The target was a lipid/polyisoprenoid-binding YceI-like domain-containing protein from Flavobacteriaceae.

Target sequence, possibly one domain of the protein: MLLQFPIKFLIAGLFLSFGMNFAINAQSYELDQKTSSLMIYGTSNIHDWTISANGTKGSLKVNFEEEKLKDIENLTFMVTTKALKSGKEGMDRNTYKALNADKYQSITFEMTDVELIEQIGPSEYTVRTNGKLEIAGVTKDIELCFELVPTQQNLMLKGEHRLNMAEFDIQAPTAMFGTIKTGETVVIKFESNFNKSTKL

Starting nanobody (VHH), numbered sequentially along the chain: EVQLVESGGGLVQPGGSLTLSCAASGFAVSTHFMAWYRQAPGKKRELVAYIITTGSTKYMKSVKGRFTISRDNAKNSVYLQMNSLRAEDTAVYYCAAVDPDSLKEYWGQGTLVTVSS

A model of the two together, with the target as the first chain:
Amino acid sequence: MLLQFPIKFLIAGLFLSFGMNFAINAQSYELDQKTSSLMIYGTSNIHDWTISANGTKGSLKVNFEEEKLKDIENLTFMVTTKALKSGKEGMDRNTYKALNADKYQSITFEMTDVELIEQIGPSEYTVRTNGKLEIAGVTKDIELCFELVPTQQNLMLKGEHRLNMAEFDIQAPTAMFGTIKTGETVVIKFESNFNKSTKL
Amino acid sequence: EVQLVESGGGLVQPGGSLTLSCAASGFAVSTHFMAWYRQAPGKKRELVAYIITTGSTKYMKSVKGRFTISRDNAKNSVYLQMNSLRAEDTAVYYCAAVDPDSLKEYWGQGTLVTVSS
């Protein structure tokens, strides 16, 4: 009776257990917008300005080995273009016009590779990645650098990125025969909290 | 409706003085970038002076020390005091306003200043 169990079931069971053990080492995370922030800081010759990204999504898949971050398999960020808010309706309309928001409804970053993962403390990493940033239909390769702090249920990514709007064919607004000029360079600061996902 | 109405232009001798006024309606002058521009015949319109919402000012090089831009919030007006006038100051002077958030521009119709001996 017990000798009637085929060896194929035991091998299949071992193979599935081995495959499940390998998958347990890869962990997926989703951005929690409520506990995250992404702010855009810009300039002009008459005042500085800020824009908050109030519609963000992201996914992160990482590999830990012996509770140490060893690799990042996937990192994506998405910002809903019409959820960029300055607190000023006139500024927001200019932002959406400059970004052609009716046609390009999202801004996206997709990581292509990891250049460096460096542990700088017991539970703190500096990470340097390469990826593709698409804004207003223009895609550019960028280097994205951040600190990564794992907690029991979360990964916190903190970083900033300096970009020039002209590289994306975005015209910085001007007025008054060029007397008023919006600065072409913006600084993007993010504090992105990623919660562990059980489905991905 | 936003309107800007200039006044105070006229004929003056070299070395003389004039005060230009710009009465604004439809917005508070304290909330906008306020400027004077001028256009001489056959030339491009050029910045003369501006005052931003914080009260900071800037002048073109050729008028610095001779002209003063000022703002009176109670009268909702902007002024250009022009001293030591020269023949090259002859132009139509325009008041302008910009909403700093939207960058929408508003222009007056202009006032003629003629400096001749």

All structures and changes in binding described here came from prediction, not from measurement.

## Step 1: Positions 50 and 103

Y50W/L103V was expected to hurt binding. In the starting nanobody, Y50 in CDR2 lay against target T179, and L103 in CDR3 against target P173 and A175. The variant could not be placed reliably, so neither the larger ring nor the shorter branch could be singled out. The starting design remained the current lead.

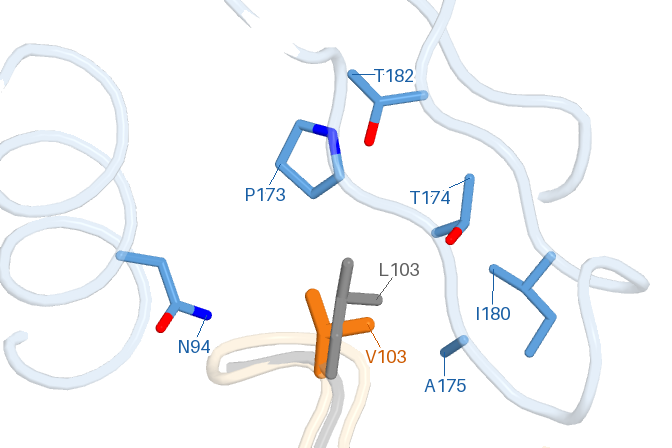
L103V near target P173, T174 and A175, with the old side chain gray, the new one orange and target residues blue. Each close-up shows one of several predicted models, with close polar atoms joined by dashes; the text counts only contacts that most of the models share.

## Step 2: Positions 100 and 101

The CDR3 pair P100I/D101Y was expected to help, and became the current lead. I100 kept proline's backbone hydrogen bond to target H47 and added packing against target I46 and H47. Y101 gave up a salt bridge to target K88 but still lay against it, while also reaching target H47 and M91. Broader packing plausibly outweighed the lost charge pair, although the mutations were not separated. Elsewhere, binder F33 gained contact with target T179, and binder A96 eased away from target M176.

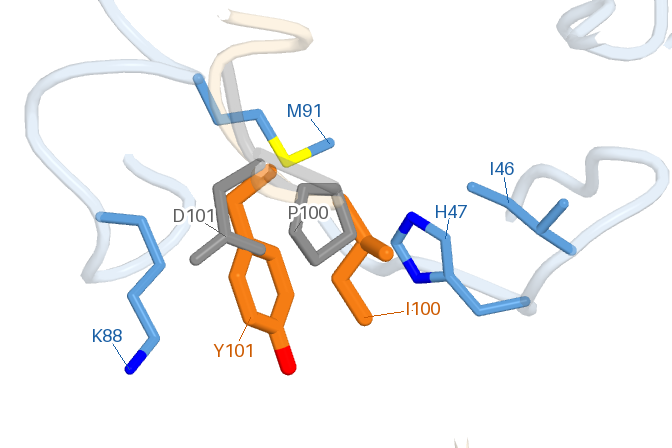
P100I/D101Y beside target I46, H47, K88 and M91.

## Step 3: Positions 33 and 102

F33I/S102E was expected to hurt greatly. F33 in CDR1 had touched target I46, M176, T179 and I180, while S102 in CDR3 sat against target G90 and hydrogen-bonded through its backbone to target N94. No dependable pose emerged, leaving both the lost ring and the longer, charged glutamate as possible causes.

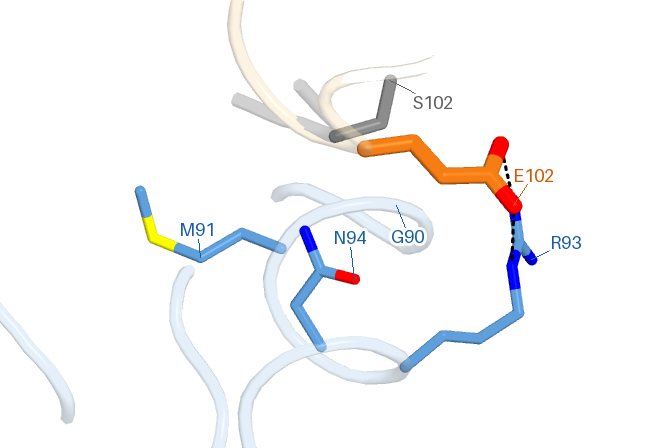
S102E near target G90, M91, R93 and N94.

## Step 4: Position 100

On its own, I100W was expected to hurt. Tryptophan still packed against target I46 and H47 and reached target S44, but the backbone hydrogen bond to H47 disappeared, as did binder Y101's contact with that histidine. The bulky ring may have disturbed the fit of CDR3.

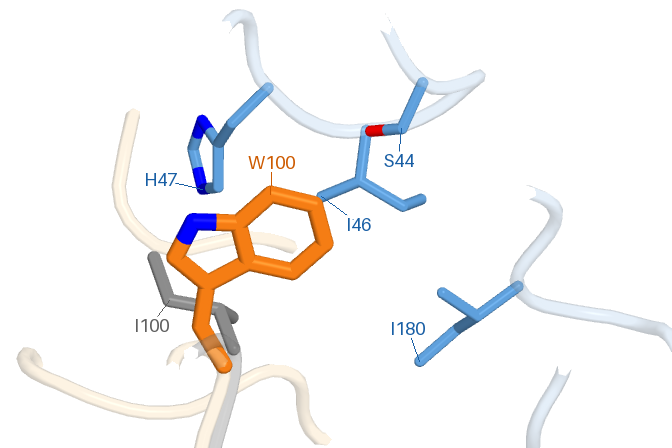
I100W with target S44, I46, H47 and I180.

## Step 5: Position 28

A28T in CDR1 was expected to make little difference and was not kept. Neither alanine nor threonine made a lasting contact with the target, which probably explained the indifference.

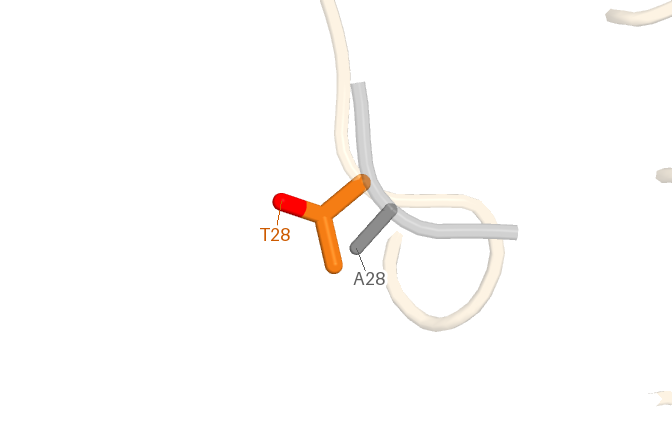
A28T, with no target residue near enough to be drawn.

## Step 6: Position 98

V98A in CDR3 was expected to help greatly, and joined P100I/D101Y in the current lead. Valine had touched target M176 and I180, whereas alanine touched only M176, and binder L103 settled against target A175. The smaller side chain may have let this target loop seat more comfortably, but the contacts alone did not explain so large a gain.

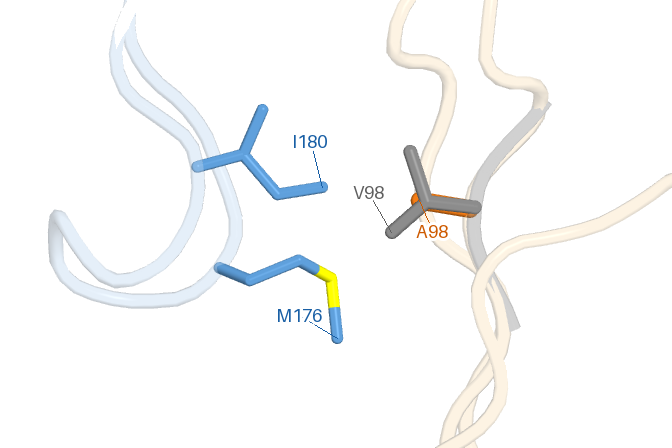
V98A beside target M176 and I180.

## Step 7: Positions 100 and 105

Together, I100N/E105W in CDR3 were expected to hurt badly. The polar N100 kept its hydrogen bond and packing with target H47 but lost target I46. W105 lay against target A175 and M176, without glutamate's hydrogen bond to the M176 backbone, and binder W107 also lost M176. Either mutation could have been responsible.

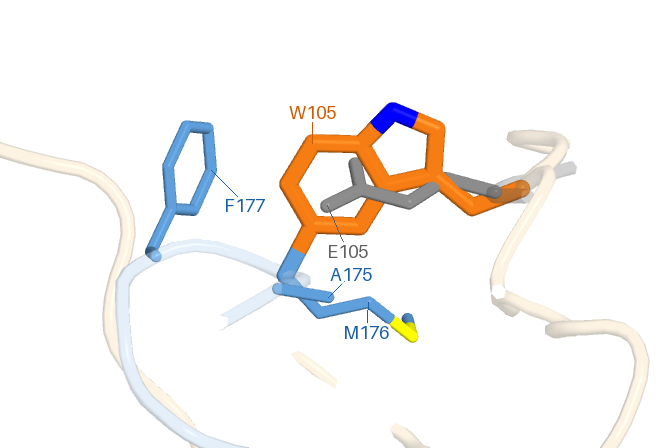
E105W next to target A175, M176 and F177.

## Step 8: Position 33

F33P was expected to hurt severely. Proline retained target I46 and I180 but not M176 or T179, presumably because its small ring could not span the patch. Binder I100 also lost its packing against target H47. New contacts from binder L103 to target T174 and binder E105 to target A175 evidently did not compensate.

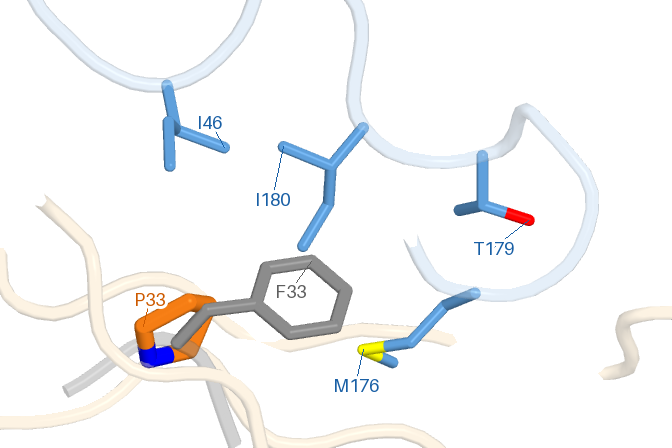
F33P facing target I46, M176, T179 and I180.

## Step 9: Positions 101 and 102

The double mutation Y101I/S102T was expected to hurt a great deal. I101 held target K88 and M91 but no longer reached H47, while T102 preserved serine's contacts with target G90 and N94. Losing the ring against H47 was one possible cause, though two adjacent beta-branched residues might also have strained the loop.

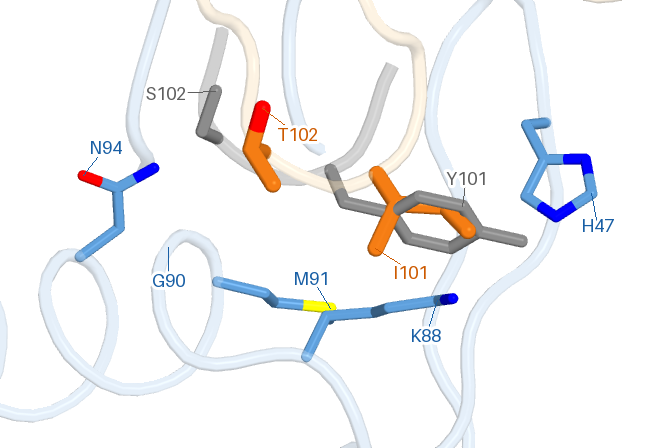
Y101I/S102T among target H47, K88, G90, M91 and N94.

## Step 10: Positions 50 and 100

Y50K/I100W was expected to hurt greatly. It replaced the ring against target T179 with a flexible, charged chain, and put tryptophan where isoleucine had met target I46 and H47. I100W had already been unfavorable in an earlier lead, but without a trustworthy pose the lysine's share remained unclear.

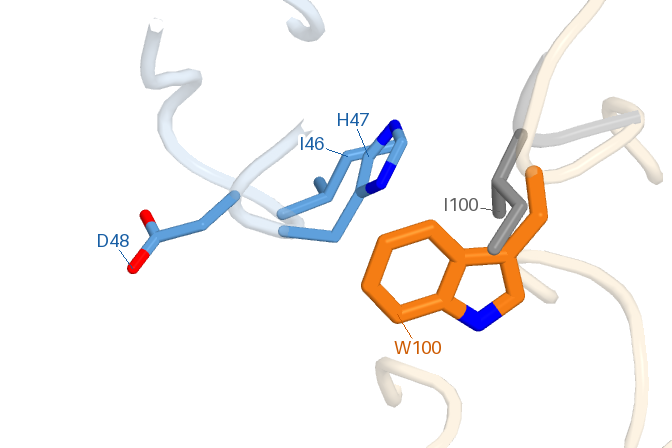
I100W laid onto the earlier design's pose, near target I46, H47 and D48.

## Step 11: Positions 33 and 103

Introducing F33L/L103E was expected to hurt badly. The variant had no reliable placement, so its contacts were unknown. Leucine may have covered less of the patch around target M176 than phenylalanine, and glutamate would have brought a charge toward the nonpolar target P173 and A175.

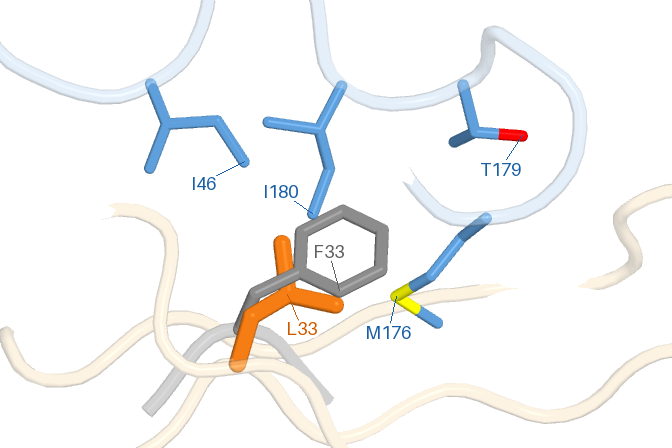
F33L with target I46, M176, T179 and I180.

## Step 12: Position 101

The single mutation Y101M was expected to hurt. Methionine maintained packing with target K88 and M91 but, like isoleucine before it, missed target H47. This suggested that tyrosine's broad ring was useful because it met all three.

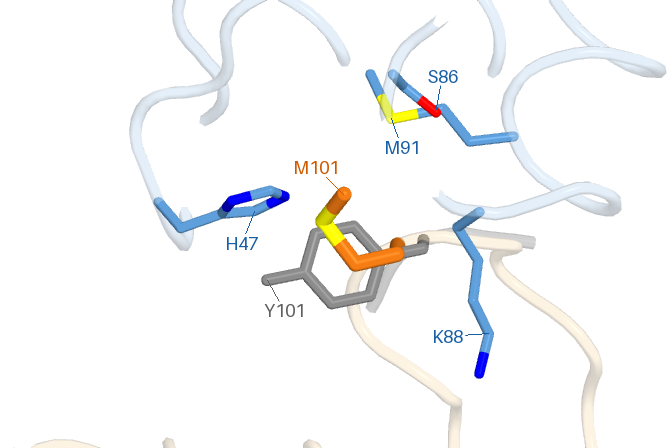
Y101M near target H47, S86, K88 and M91.

## Step 13: Positions 96 and 100

A96W/I100Y, both in CDR3, was expected to hurt severely. A96 had only grazed target M176, while I100 had fitted against target I46 and H47. Either large ring might have crowded the interface, but no convincing pose was available to show it.

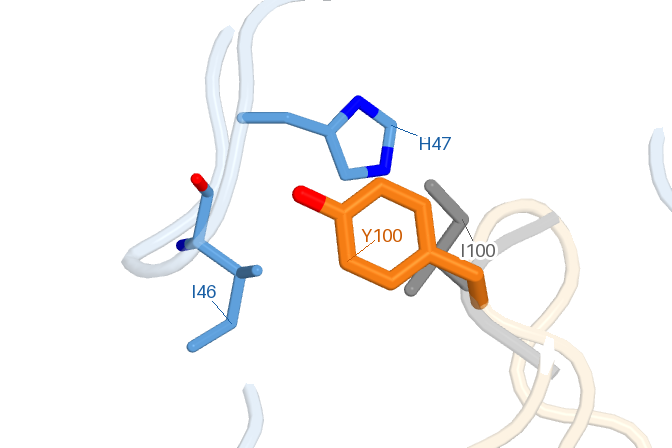
I100Y beside target I46 and H47.

## Step 14: Positions 100 and 101

Restoring two starting residues with I100P/Y101D was expected to hurt. The salt bridge to target K88 returned and the backbone hydrogen bond to target H47 remained, but the pair's packing against target I46, H47 and M91 was lost. With A98 now present, the wider packing still appeared preferable.

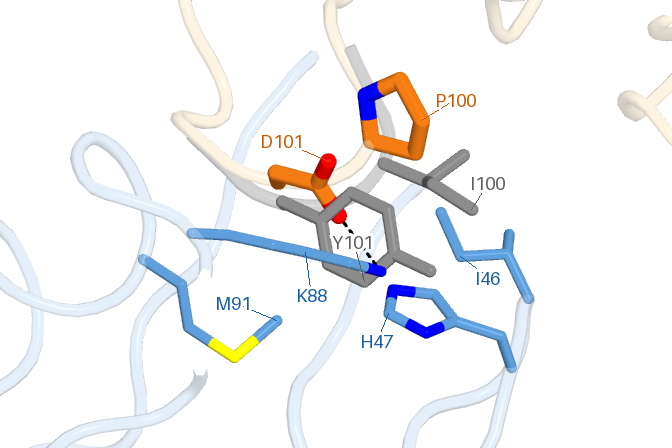
I100P/Y101D with target I46, H47, K88 and M91.

## Step 15: Position 33

F33I, this time alone, was expected to hurt greatly. Like proline, isoleucine kept target I46 and I180 while losing M176 and T179, and binder W107 lost target M176 as well. Hydrophobic character was apparently insufficient without phenylalanine's reach.

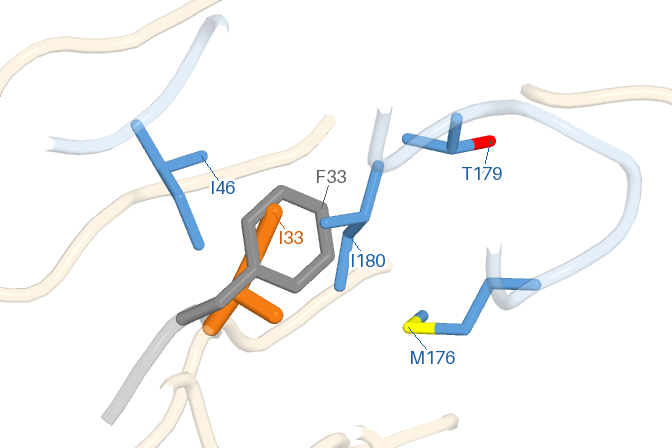
F33I opposite target I46, M176, T179 and I180.

## Step 16: Position 33

F33M was expected to hurt, though less than F33P or F33I. Methionine preserved contact with target M176, T179 and I180 and lost I46. Keeping the M176 side of the patch may have limited the damage.

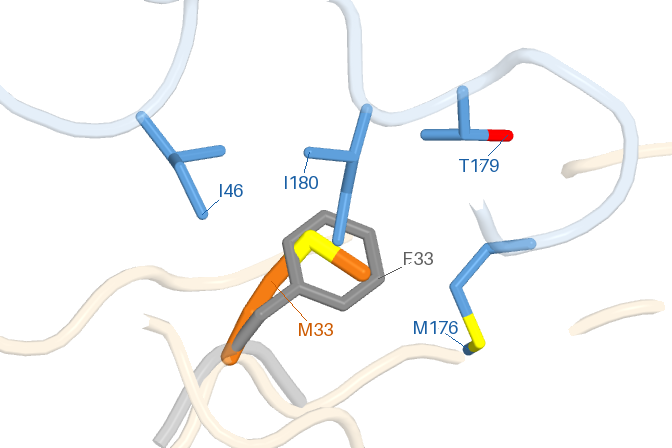
F33M alongside target I46, M176, T179 and I180.

## The final design and the target's preferences

The best design carried V98A/P100I/D101Y, which together were expected to help greatly relative to the start. Its interface was predicted with moderate confidence.

Final sequence: EVQLVESGGGLVQPGGSLTLSCAASGFAVSTHFMAWYRQAPGKKRELVAYIITTGSTKYMKSVKGRFTISRDNAKNSVYLQMNSLRAEDTAVYYCAAADIYSLKEYWGQGTLVTVSS

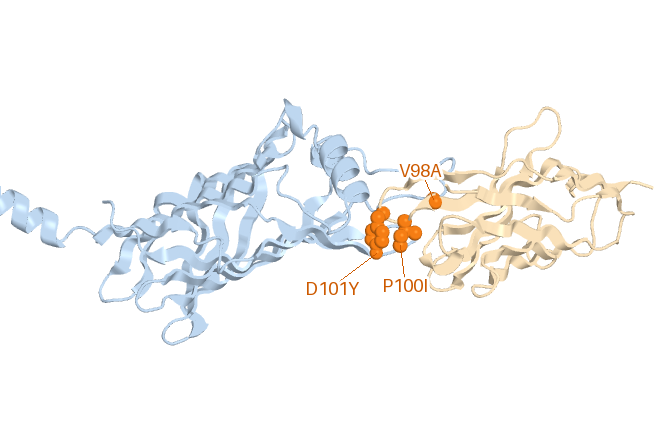
The final complex, with the target pale blue, the binder pale orange and the V98A/P100I/D101Y side chains as orange spheres.

The predictions favored a binder that packed around the target loop from P173 to I180 while also covering target I46 and H47. Binder position 33 linked these regions best as phenylalanine, and position 98 did better as a small alanine than as valine. Position 100 favored isoleucine, which combined nonpolar packing with a backbone hydrogen bond to target H47. Position 101 favored a tyrosine ring spanning target H47, K88 and M91.

Binder framework residues Y37, R45, L47 and W107 gathered around target M176, F177 and T179, with Y37 supplying hydrogen bonds, and binder I52 met target I46, but none of these was varied. Binder Y50, S102, L103 and E105 were changed only in unfavorable pairs, so the case for keeping them was tentative.

The predictions argued against giving up the rings at binder positions 33 and 101, placing tryptophan at 100, or restoring the proline and aspartate at 100 and 101 to gain a salt bridge at the cost of packing.